# Single and paired swaps in a minibinder against a cytochrome b5 heme-binding domain-containing protein

The target is a cytochrome b5 heme-binding domain-containing protein from the CS clade.

Target sequence: MRDFTAGELARHDGSDKSLPLYLSIKGVVYDITKGKDYYGPDGVYPFAGKEVARAFALFSTEETDCNDNLEGLSYTELENLRDWTARFNSKYPIIGRLVATKQS

Starting binder, the first reference: MSLREKLEEFKRLLKEGDIDKIKEILEEMDFEGAFPFFNAIFIYLEENPELREELMERLRKMVKSMPKEQAEKYSEFLDYVEERLKQ

Every structure and every ranking described here was computed by a structure prediction model, and none has been tested at the bench.

## E32A

The first step replaced Glu32, at the start of the binder's helix 3, with alanine. Glu32 packed against the target's Tyr38, Tyr39 and Tyr92, hydrogen-bonded to Tyr39 and Tyr92, and formed a salt bridge with the target's Lys91. Its backbone also hydrogen-bonded to the target's Tyr45.

The variant is predicted to bind far worse, so the reference stayed as it was. The model no longer settled on a reliable placement for the binder, so there are no new contacts to read. A likely reason is that alanine has neither the charge to pair with Lys91 nor the polar group to serve the two tyrosines.

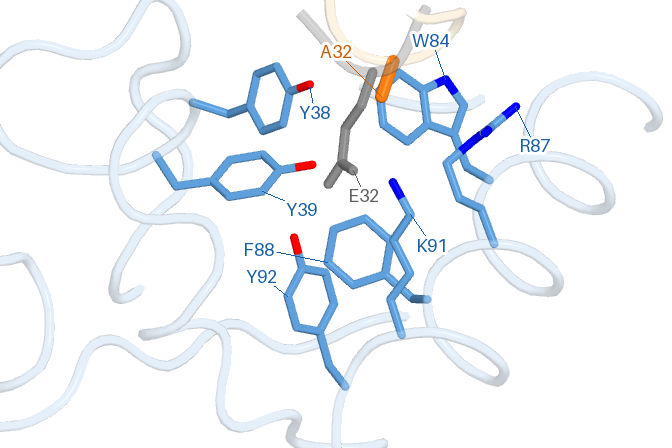
Close-up of E32A with target residues Tyr38, Tyr39, Trp84, Arg87, Phe88, Lys91 and Tyr92; the old side chain is gray, the new one orange and the target blue. Each close-up shows one of several predicted models, with close polar atoms joined by dashes; only those that persist from model to model count as bonds in the text.

## L3F and Y80T

Two swaps came together here. Leu3, on helix 1, packed on the target's Tyr38 and Val44. Tyr80, on helix 5, packed on the target's Leu58 and Phe59, and its side chain hydrogen-bonded to the backbone of Leu58.

Predicted binding is far weaker for the pair, and neither swap was kept. Phe3 touched the same two residues as the leucine had. Thr80 kept Phe59 and gained a hydrogen bond to the target's Asn80, but lost Leu58. Elsewhere, the binder's Arg4 lost its backbone pairing with the target's Asp42. Threonine's smaller size may explain the lost packing at position 80, though the pair can't show which swap cost more.

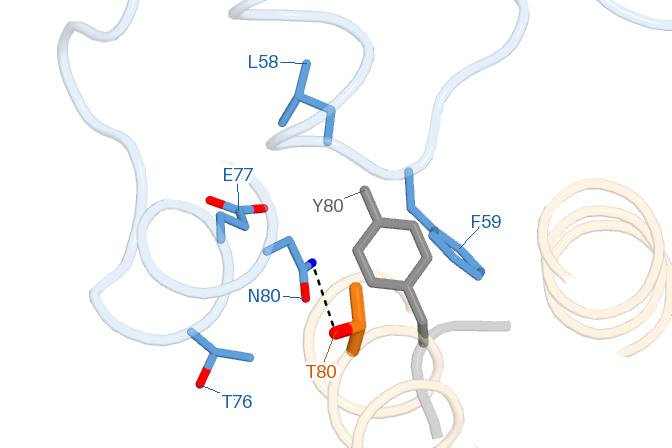
Close-up of Y80T with target residues Leu58, Phe59, Thr76, Glu77 and Asn80.

## L3F and E32Q

L3F returned, this time with glutamine in place of Glu32. The reference contacts were those already described: Leu3 on Tyr38 and Val44, and Glu32 among the target's tyrosines and Lys91.

This pair, too, is predicted to bind far worse, and the reference held. No dependable pose came out, so the contacts can't say what failed. Glutamine is close to glutamate in size but carries no charge, so the loss of the pairing with Lys91 is a reasonable suspect, with L3F a possible contributor.

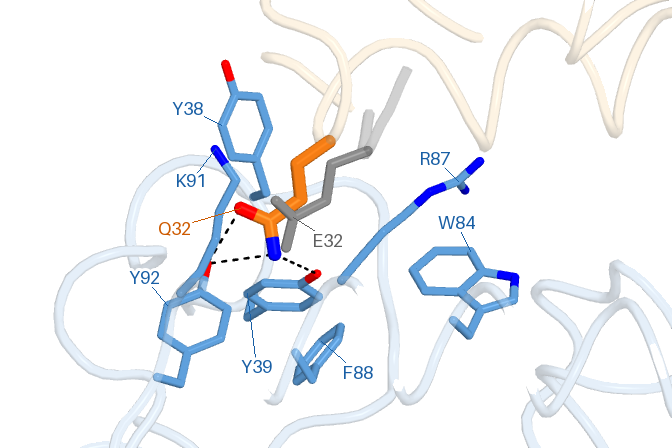
Close-up of E32Q with target residues Tyr38, Tyr39, Trp84, Arg87, Phe88, Lys91 and Tyr92.

## L7F and E32D

Leu7, on helix 1, packed on the target's Val44 and became phenylalanine. In the same step Glu32 became aspartate, which keeps the negative charge on a shorter side chain.

The result was again much weaker predicted binding, and nothing was carried forward. Phe7 still packed on Val44. Asp32 kept the salt bridge with Lys91, added one with the target's Arg87, and retained the backbone hydrogen bond to Tyr45, but it lost its contacts with Tyr39 and Tyr92. The shorter acid probably could not serve the charged and the aromatic neighbors at once.

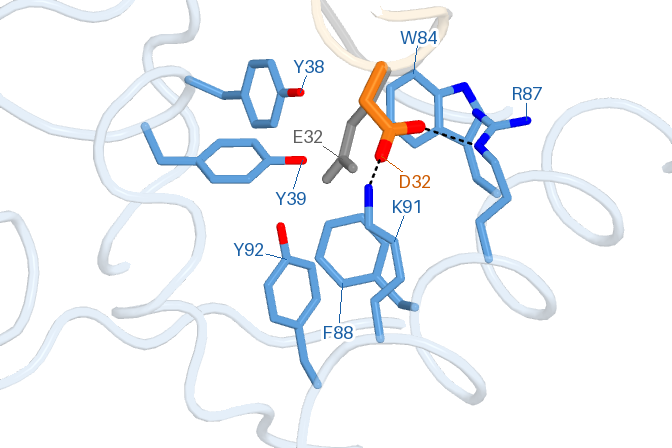
Close-up of E32D, from the step that also carried L7F, with target residues Tyr38, Tyr39, Trp84, Arg87, Phe88, Lys91 and Tyr92.

## E32D

The next step made the aspartate swap alone, against the same glutamate contacts.

The variant is predicted to bind worse, though the drop was smaller than with L7F alongside, and the reference was unchanged. Asp32 again made salt bridges with Arg87 and Lys91 and again lost Tyr39 and Tyr92. Charge alone therefore seems not to be enough at this position; length appears to matter too. The comparison also hints that L7F carried a cost of its own.

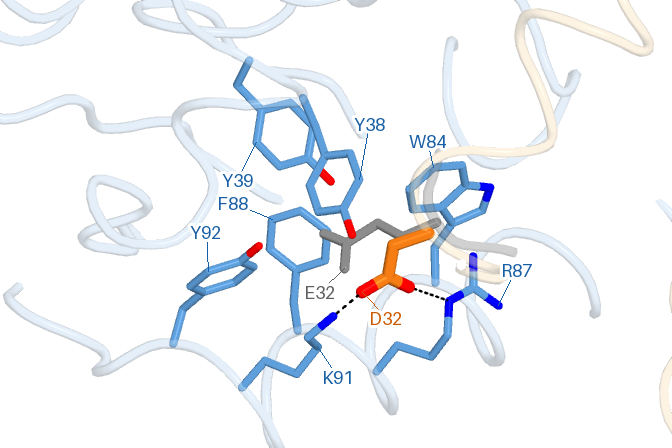
Close-up of E32D alone with target residues Tyr38, Tyr39, Trp84, Arg87, Phe88, Lys91 and Tyr92.

## P36Q

Pro36, one turn further along helix 3, packed on the target's Val44, Tyr45 and Thr61. Glutamine replaced it.

Predicted binding is weaker, and proline stayed. Yet Gln36 kept all three packing contacts, and added a side-chain hydrogen bond to the backbone of Val44 and a backbone hydrogen bond to Tyr45. The contacts don't explain this result; on paper, the new residue does more than the old one.

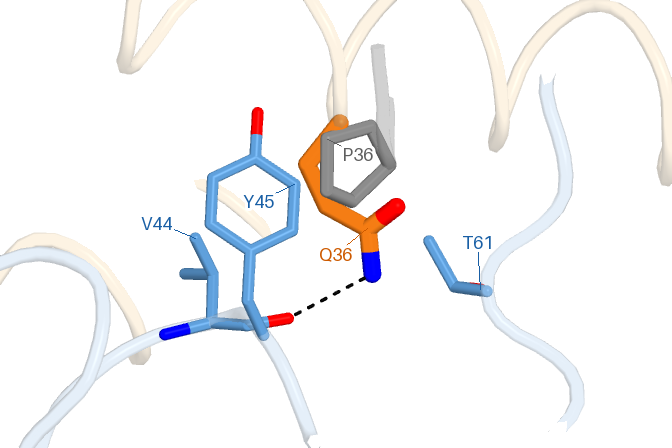
Close-up of P36Q with target residues Val44, Tyr45 and Thr61.

## A34D and Y80F

Ala34, on helix 3, made only marginal contact with the target's Tyr45, and became aspartate. Tyr80, with its packing on Leu58 and Phe59 and its hydrogen bond to the backbone of Leu58, became phenylalanine.

Together they are predicted to bind worse, and both were dropped. Asp34 found no lasting partner on the target. Phe80 still packed on Phe59 but lost Leu58, and the binder's Pro36 lost Thr61. Phenylalanine has no hydroxyl, which accounts for the missing hydrogen bond, but the share of the loss due to each swap is unknown.

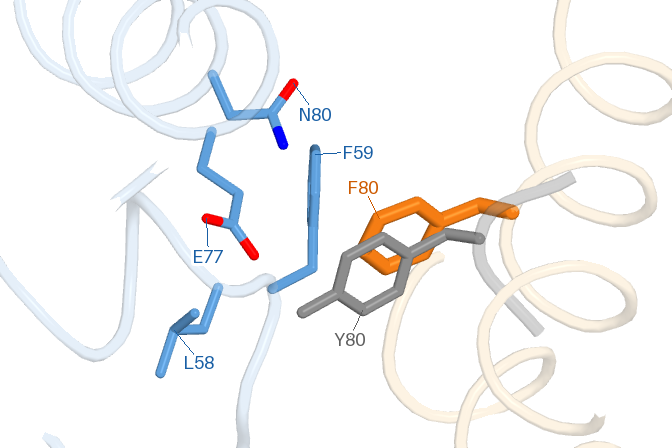
Close-up of Y80F with target residues Leu58, Phe59, Glu77 and Asn80.

## A34W

Position 34 was changed again, alone, from alanine with its slight touch on Tyr45 to tryptophan, the largest side chain.

The variant is predicted to bind far worse, and alanine remained. Trp34 packed on the target's Arg87, and the neighboring Phe31 of the binder picked up Trp84, Arg87 and Phe88. In exchange, Arg4 lost its backbone pairing with Asp42, Leu7 lost Val44, and Pro36 lost Thr61. The likeliest reading is one of size: the bulky ring gained contacts locally while the binder's grip elsewhere loosened.

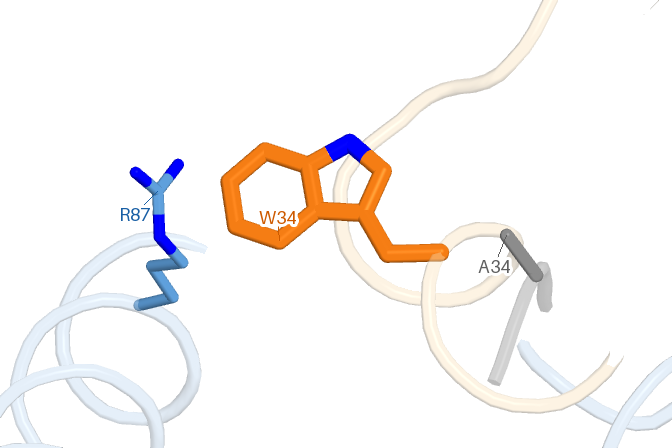
Close-up of A34W with target residue Arg87.

## F31Y

Phe31, at the start of helix 3, had no steady contact with the target in the reference. This step changed it to tyrosine, which adds one hydroxyl to the same ring.

The swap is predicted to bind better, and F31Y was carried into the reference. Tyr31 packed on the target's Trp84 and Arg87. Nearby, the binder's Phe35 reached Thr61, and Asn39 gained packing on Thr61 and a hydrogen bond to the backbone of Phe59, while Tyr80 lost its bond to the backbone of Leu58. An aromatic ring suits a tryptophan and an arginine, and the added polarity may help it sit at this mixed surface.

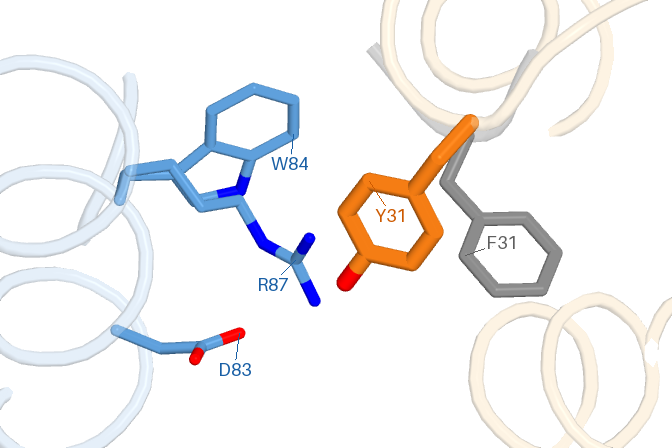
Close-up of F31Y with target residues Asp83, Trp84 and Arg87.

## N39D

In the new reference, Asn39 on helix 3 hydrogen-bonded to the backbone of the target's Phe59 and to Thr61, which it also packed on. Aspartate took its place.

Predicted binding is weaker, and asparagine was retained. Asp39 kept none of those contacts. Tyr31 also lost Trp84, and the binder's Asp30 lost its hydrogen bond to Tyr38, although Tyr80 regained the backbone of Leu58. The change is mainly one of charge, and a negative group is probably unwelcome near a loop that includes the target's Glu62.

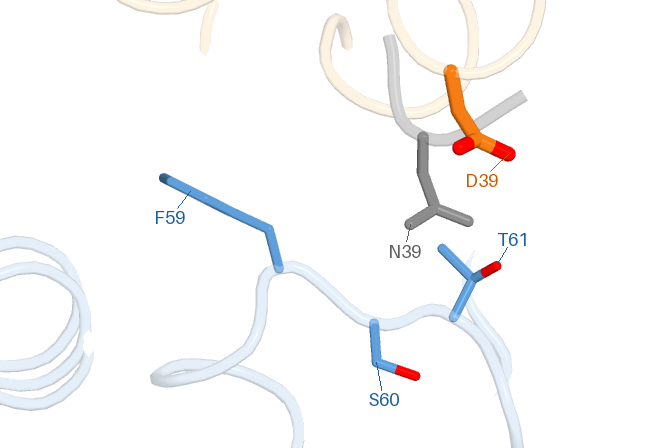
Close-up of N39D with target residues Phe59, Ser60 and Thr61.

## Y31E and I43F

Tyr31, packed on Trp84 and Arg87, became glutamate. Ile43, further along helix 3 and barely in reach of the target's Glu62, became phenylalanine.

The pair is predicted to bind worse, and Tyr31 and Ile43 stayed. Glu31 formed a salt bridge with Arg87 but lost Trp84, and Phe43 had no lasting contact. Asn39 also lost its packing on Thr61. It may be that a charge pair with Arg87 doesn't make up for a lost aromatic ring beside Trp84, though I43F could share the blame.

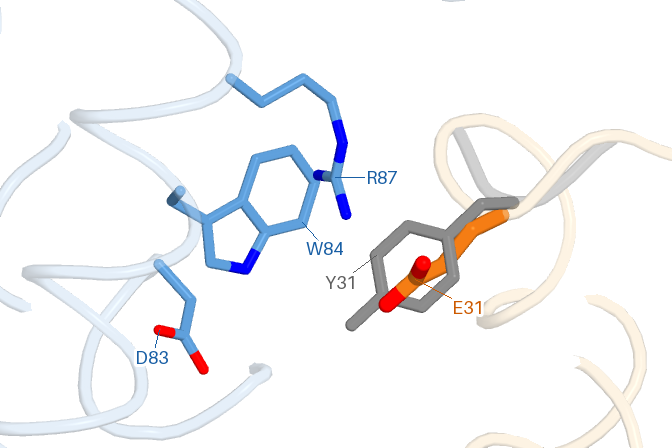
Close-up of Y31E with target residues Asp83, Trp84 and Arg87.

## Y31W and E32D

Here tryptophan replaced Tyr31, and aspartate replaced Glu32, which still held its full set of contacts with the target's tyrosines and Lys91.

Predicted binding is much weaker, and the reference did not move. Trp31 packed on Asp83, Trp84 and Arg87, more than tyrosine had. Asp32 made salt bridges with Arg87 and Lys91 but no longer touched Tyr38, Tyr39 or Tyr92. On helix 1, Leu7 lost Val44 and Arg4 lost its backbone pairing with Asp42. Aspartate's shorter reach is again a plausible part of the cause; the tryptophan's share can't be separated.

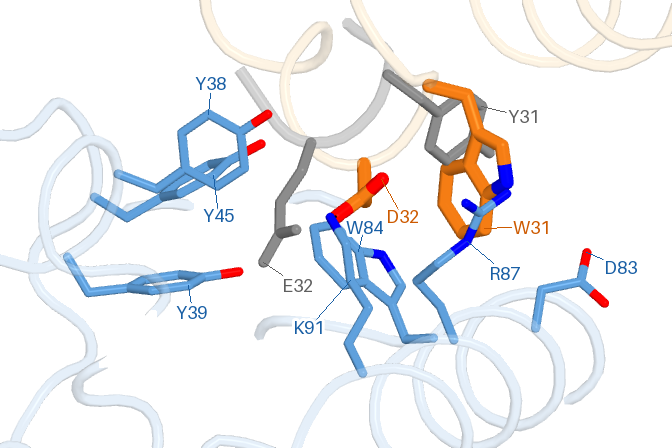
Close-up of Y31W and E32D with target residues Tyr38, Tyr39, Tyr45, Asp83, Trp84, Arg87 and Lys91.

## E32I and Y80M

Isoleucine took the place of Glu32, and methionine that of Tyr80, which in this reference packed on the target's Phe59 and Asn80 and hydrogen-bonded to Asn80.

The two together are predicted to bind far worse, and neither was adopted. Ile32 packed on Tyr38 and Arg87 and kept the backbone hydrogen bond to Tyr45, but its side chain can offer Lys91 no charge and the tyrosines no hydrogen bond. Met80 kept only Phe59. The lost polarity at position 32 probably mattered, with Y80M as a possible second cost.

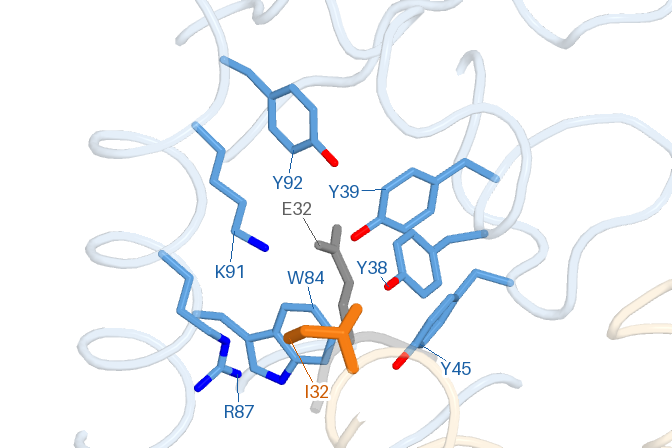
Close-up of E32I with target residues Tyr38, Tyr39, Tyr45, Trp84, Arg87, Lys91 and Tyr92.

## Y80N and E83Y

This step fell entirely on helix 5. Tyr80, with its contacts to Phe59 and Asn80, became asparagine, and Glu83, which had no steady contact, became tyrosine.

The pair is predicted to bind better, and both swaps joined F31Y in the reference. The binder's new Asn80 still packed on Phe59 and hydrogen-bonded to the target's Asn80. Tyr83 hydrogen-bonded to the target's Ser74 and packed on Glu77. Removing a negative charge close to Glu77 may have helped, but no variant separated the two swaps.

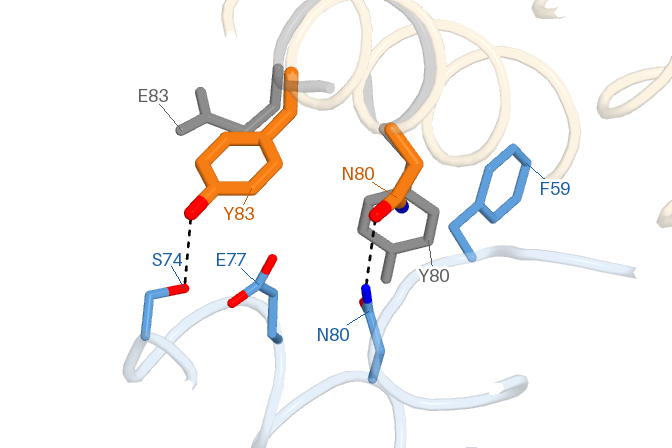
Close-up of Y80N and E83Y with target residues Phe59, Ser74, Glu77 and Asn80.

## E32L and F77R

Leucine replaced Glu32 and its polar contacts, while arginine replaced Phe77, a helix 5 residue packed on the target's Phe59.

Predicted binding is far weaker, and the reference stood. The model gave no trustworthy pose, so no new contacts can be described. Both swaps reverse the local chemistry, putting a greasy side chain where a charge had been and a charge where an aromatic ring had been; either could be responsible.

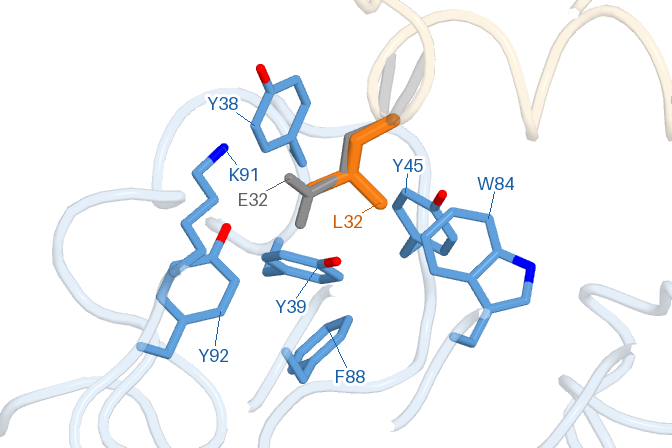
Close-up of E32L, laid onto the earlier design's pose, with target residues Tyr38, Tyr39, Tyr45, Trp84, Phe88, Lys91 and Tyr92.

## N39V and E76K

Asn39 now packed on the target's Ser60 and Thr61 and hydrogen-bonded to the backbone of Thr61. It became valine. Glu76, on helix 5 with no steady contact, became lysine.

The pair is predicted to bind better, and both swaps entered the reference. Val39 gave up the polar contacts and packed on Phe59 instead, while Lys76 still touched nothing steadily. At the binder's other end, Ser2 gained packing on Asp42. A greasy side chain suits Phe59, which may explain part of the gain; what E76K contributed is unknown.

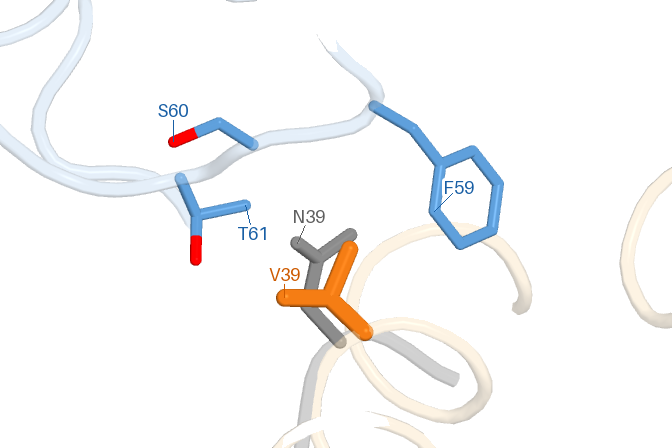
Close-up of N39V with target residues Phe59, Ser60 and Thr61.

## R4M and R84L

The last step removed two arginines. Arg4, on helix 1, hydrogen-bonded through its side chain to the backbone of the target's Pro41, and packed on and paired backbone to backbone with Asp42. Arg84, on helix 5, packed on Phe59 and hydrogen-bonded to its backbone.

The double variant is predicted to bind far worse, and both arginines stayed. Met4 packed on Val44 but lost Pro41 and Asp42, and Ser2 lost Asp42 as well. Leu84 kept only the packing on Phe59. Neither new side chain can replace arginine's hydrogen bonds or its positive charge, a likely reason for the drop, though not one that can be assigned to either position.

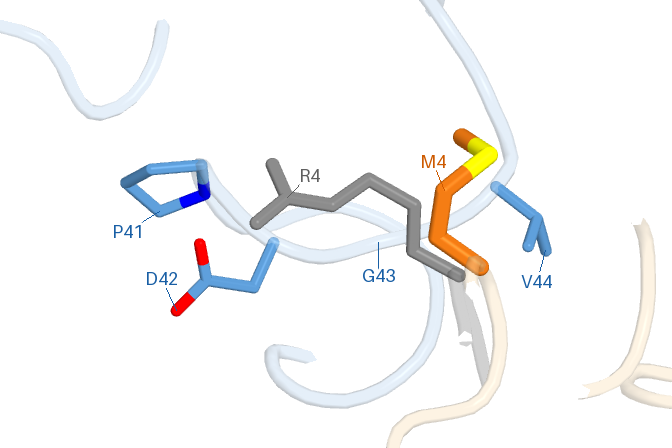
Close-up of R4M with target residues Pro41, Asp42, Gly43 and Val44.

## The best design

The overall best is the reference left after N39V and E76K. It carries F31Y, N39V, E76K, Y80N and E83Y, and is predicted to bind far better than the starting design.

Final binder: MSLREKLEEFKRLLKEGDIDKIKEILEEMDYEGAFPFFVAIFIYLEENPELREELMERLRKMVKSMPKEQAEKYSKFLDNVEYRLKQ

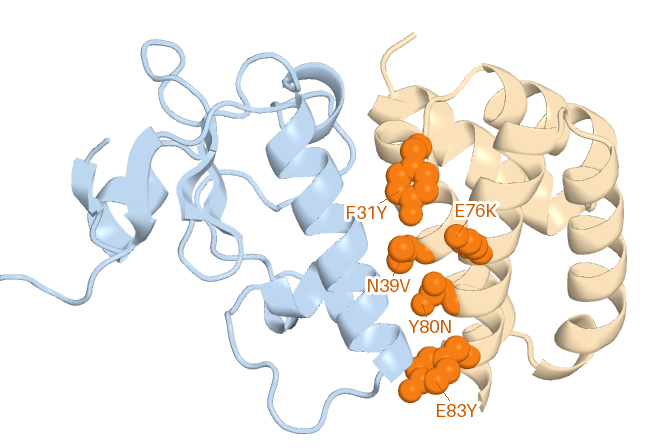
The whole final complex, with the target in pale blue, the binder in pale orange and the side chains that differ from the start as orange spheres.

## What this target wants from a binder

The clearest preference in these predictions is for glutamate at position 32, facing Tyr38, Tyr39, Tyr92 and Lys91. Alanine and aspartate each lost on their own, and glutamine, isoleucine and leucine all lost in pairs. The site seems to want both negative charge and glutamate's length.

Next to it, the predictions favor tyrosine at 31, against Trp84 and Arg87. It beat phenylalanine in a clean comparison, while glutamate and tryptophan lost only in company. Position 34 is best kept small, since tryptophan alone was very costly. Proline is favored over glutamine at 36, for reasons the contacts don't reveal.

Around Phe59, greasy contact looks useful. Valine at 39 was part of a gain, whereas aspartate there lost by itself. Phe77 is worth keeping, although its replacement was tried only alongside a swap at 32. On helix 5, asparagine at 80 and tyrosine at 83 improved the prediction as a pair, so their separate merits remain open.

At the edges, the predictions favor keeping Arg4 near Pro41 and Asp42, and Arg84 at Phe59, though the two were only removed together. Leu3 and Leu7, against Val44, are also safer left alone: phenylalanine appeared there only in losing pairs. The main things to avoid are an uncharged or shortened side chain at 32, bulk at 34 and a negative charge at 39.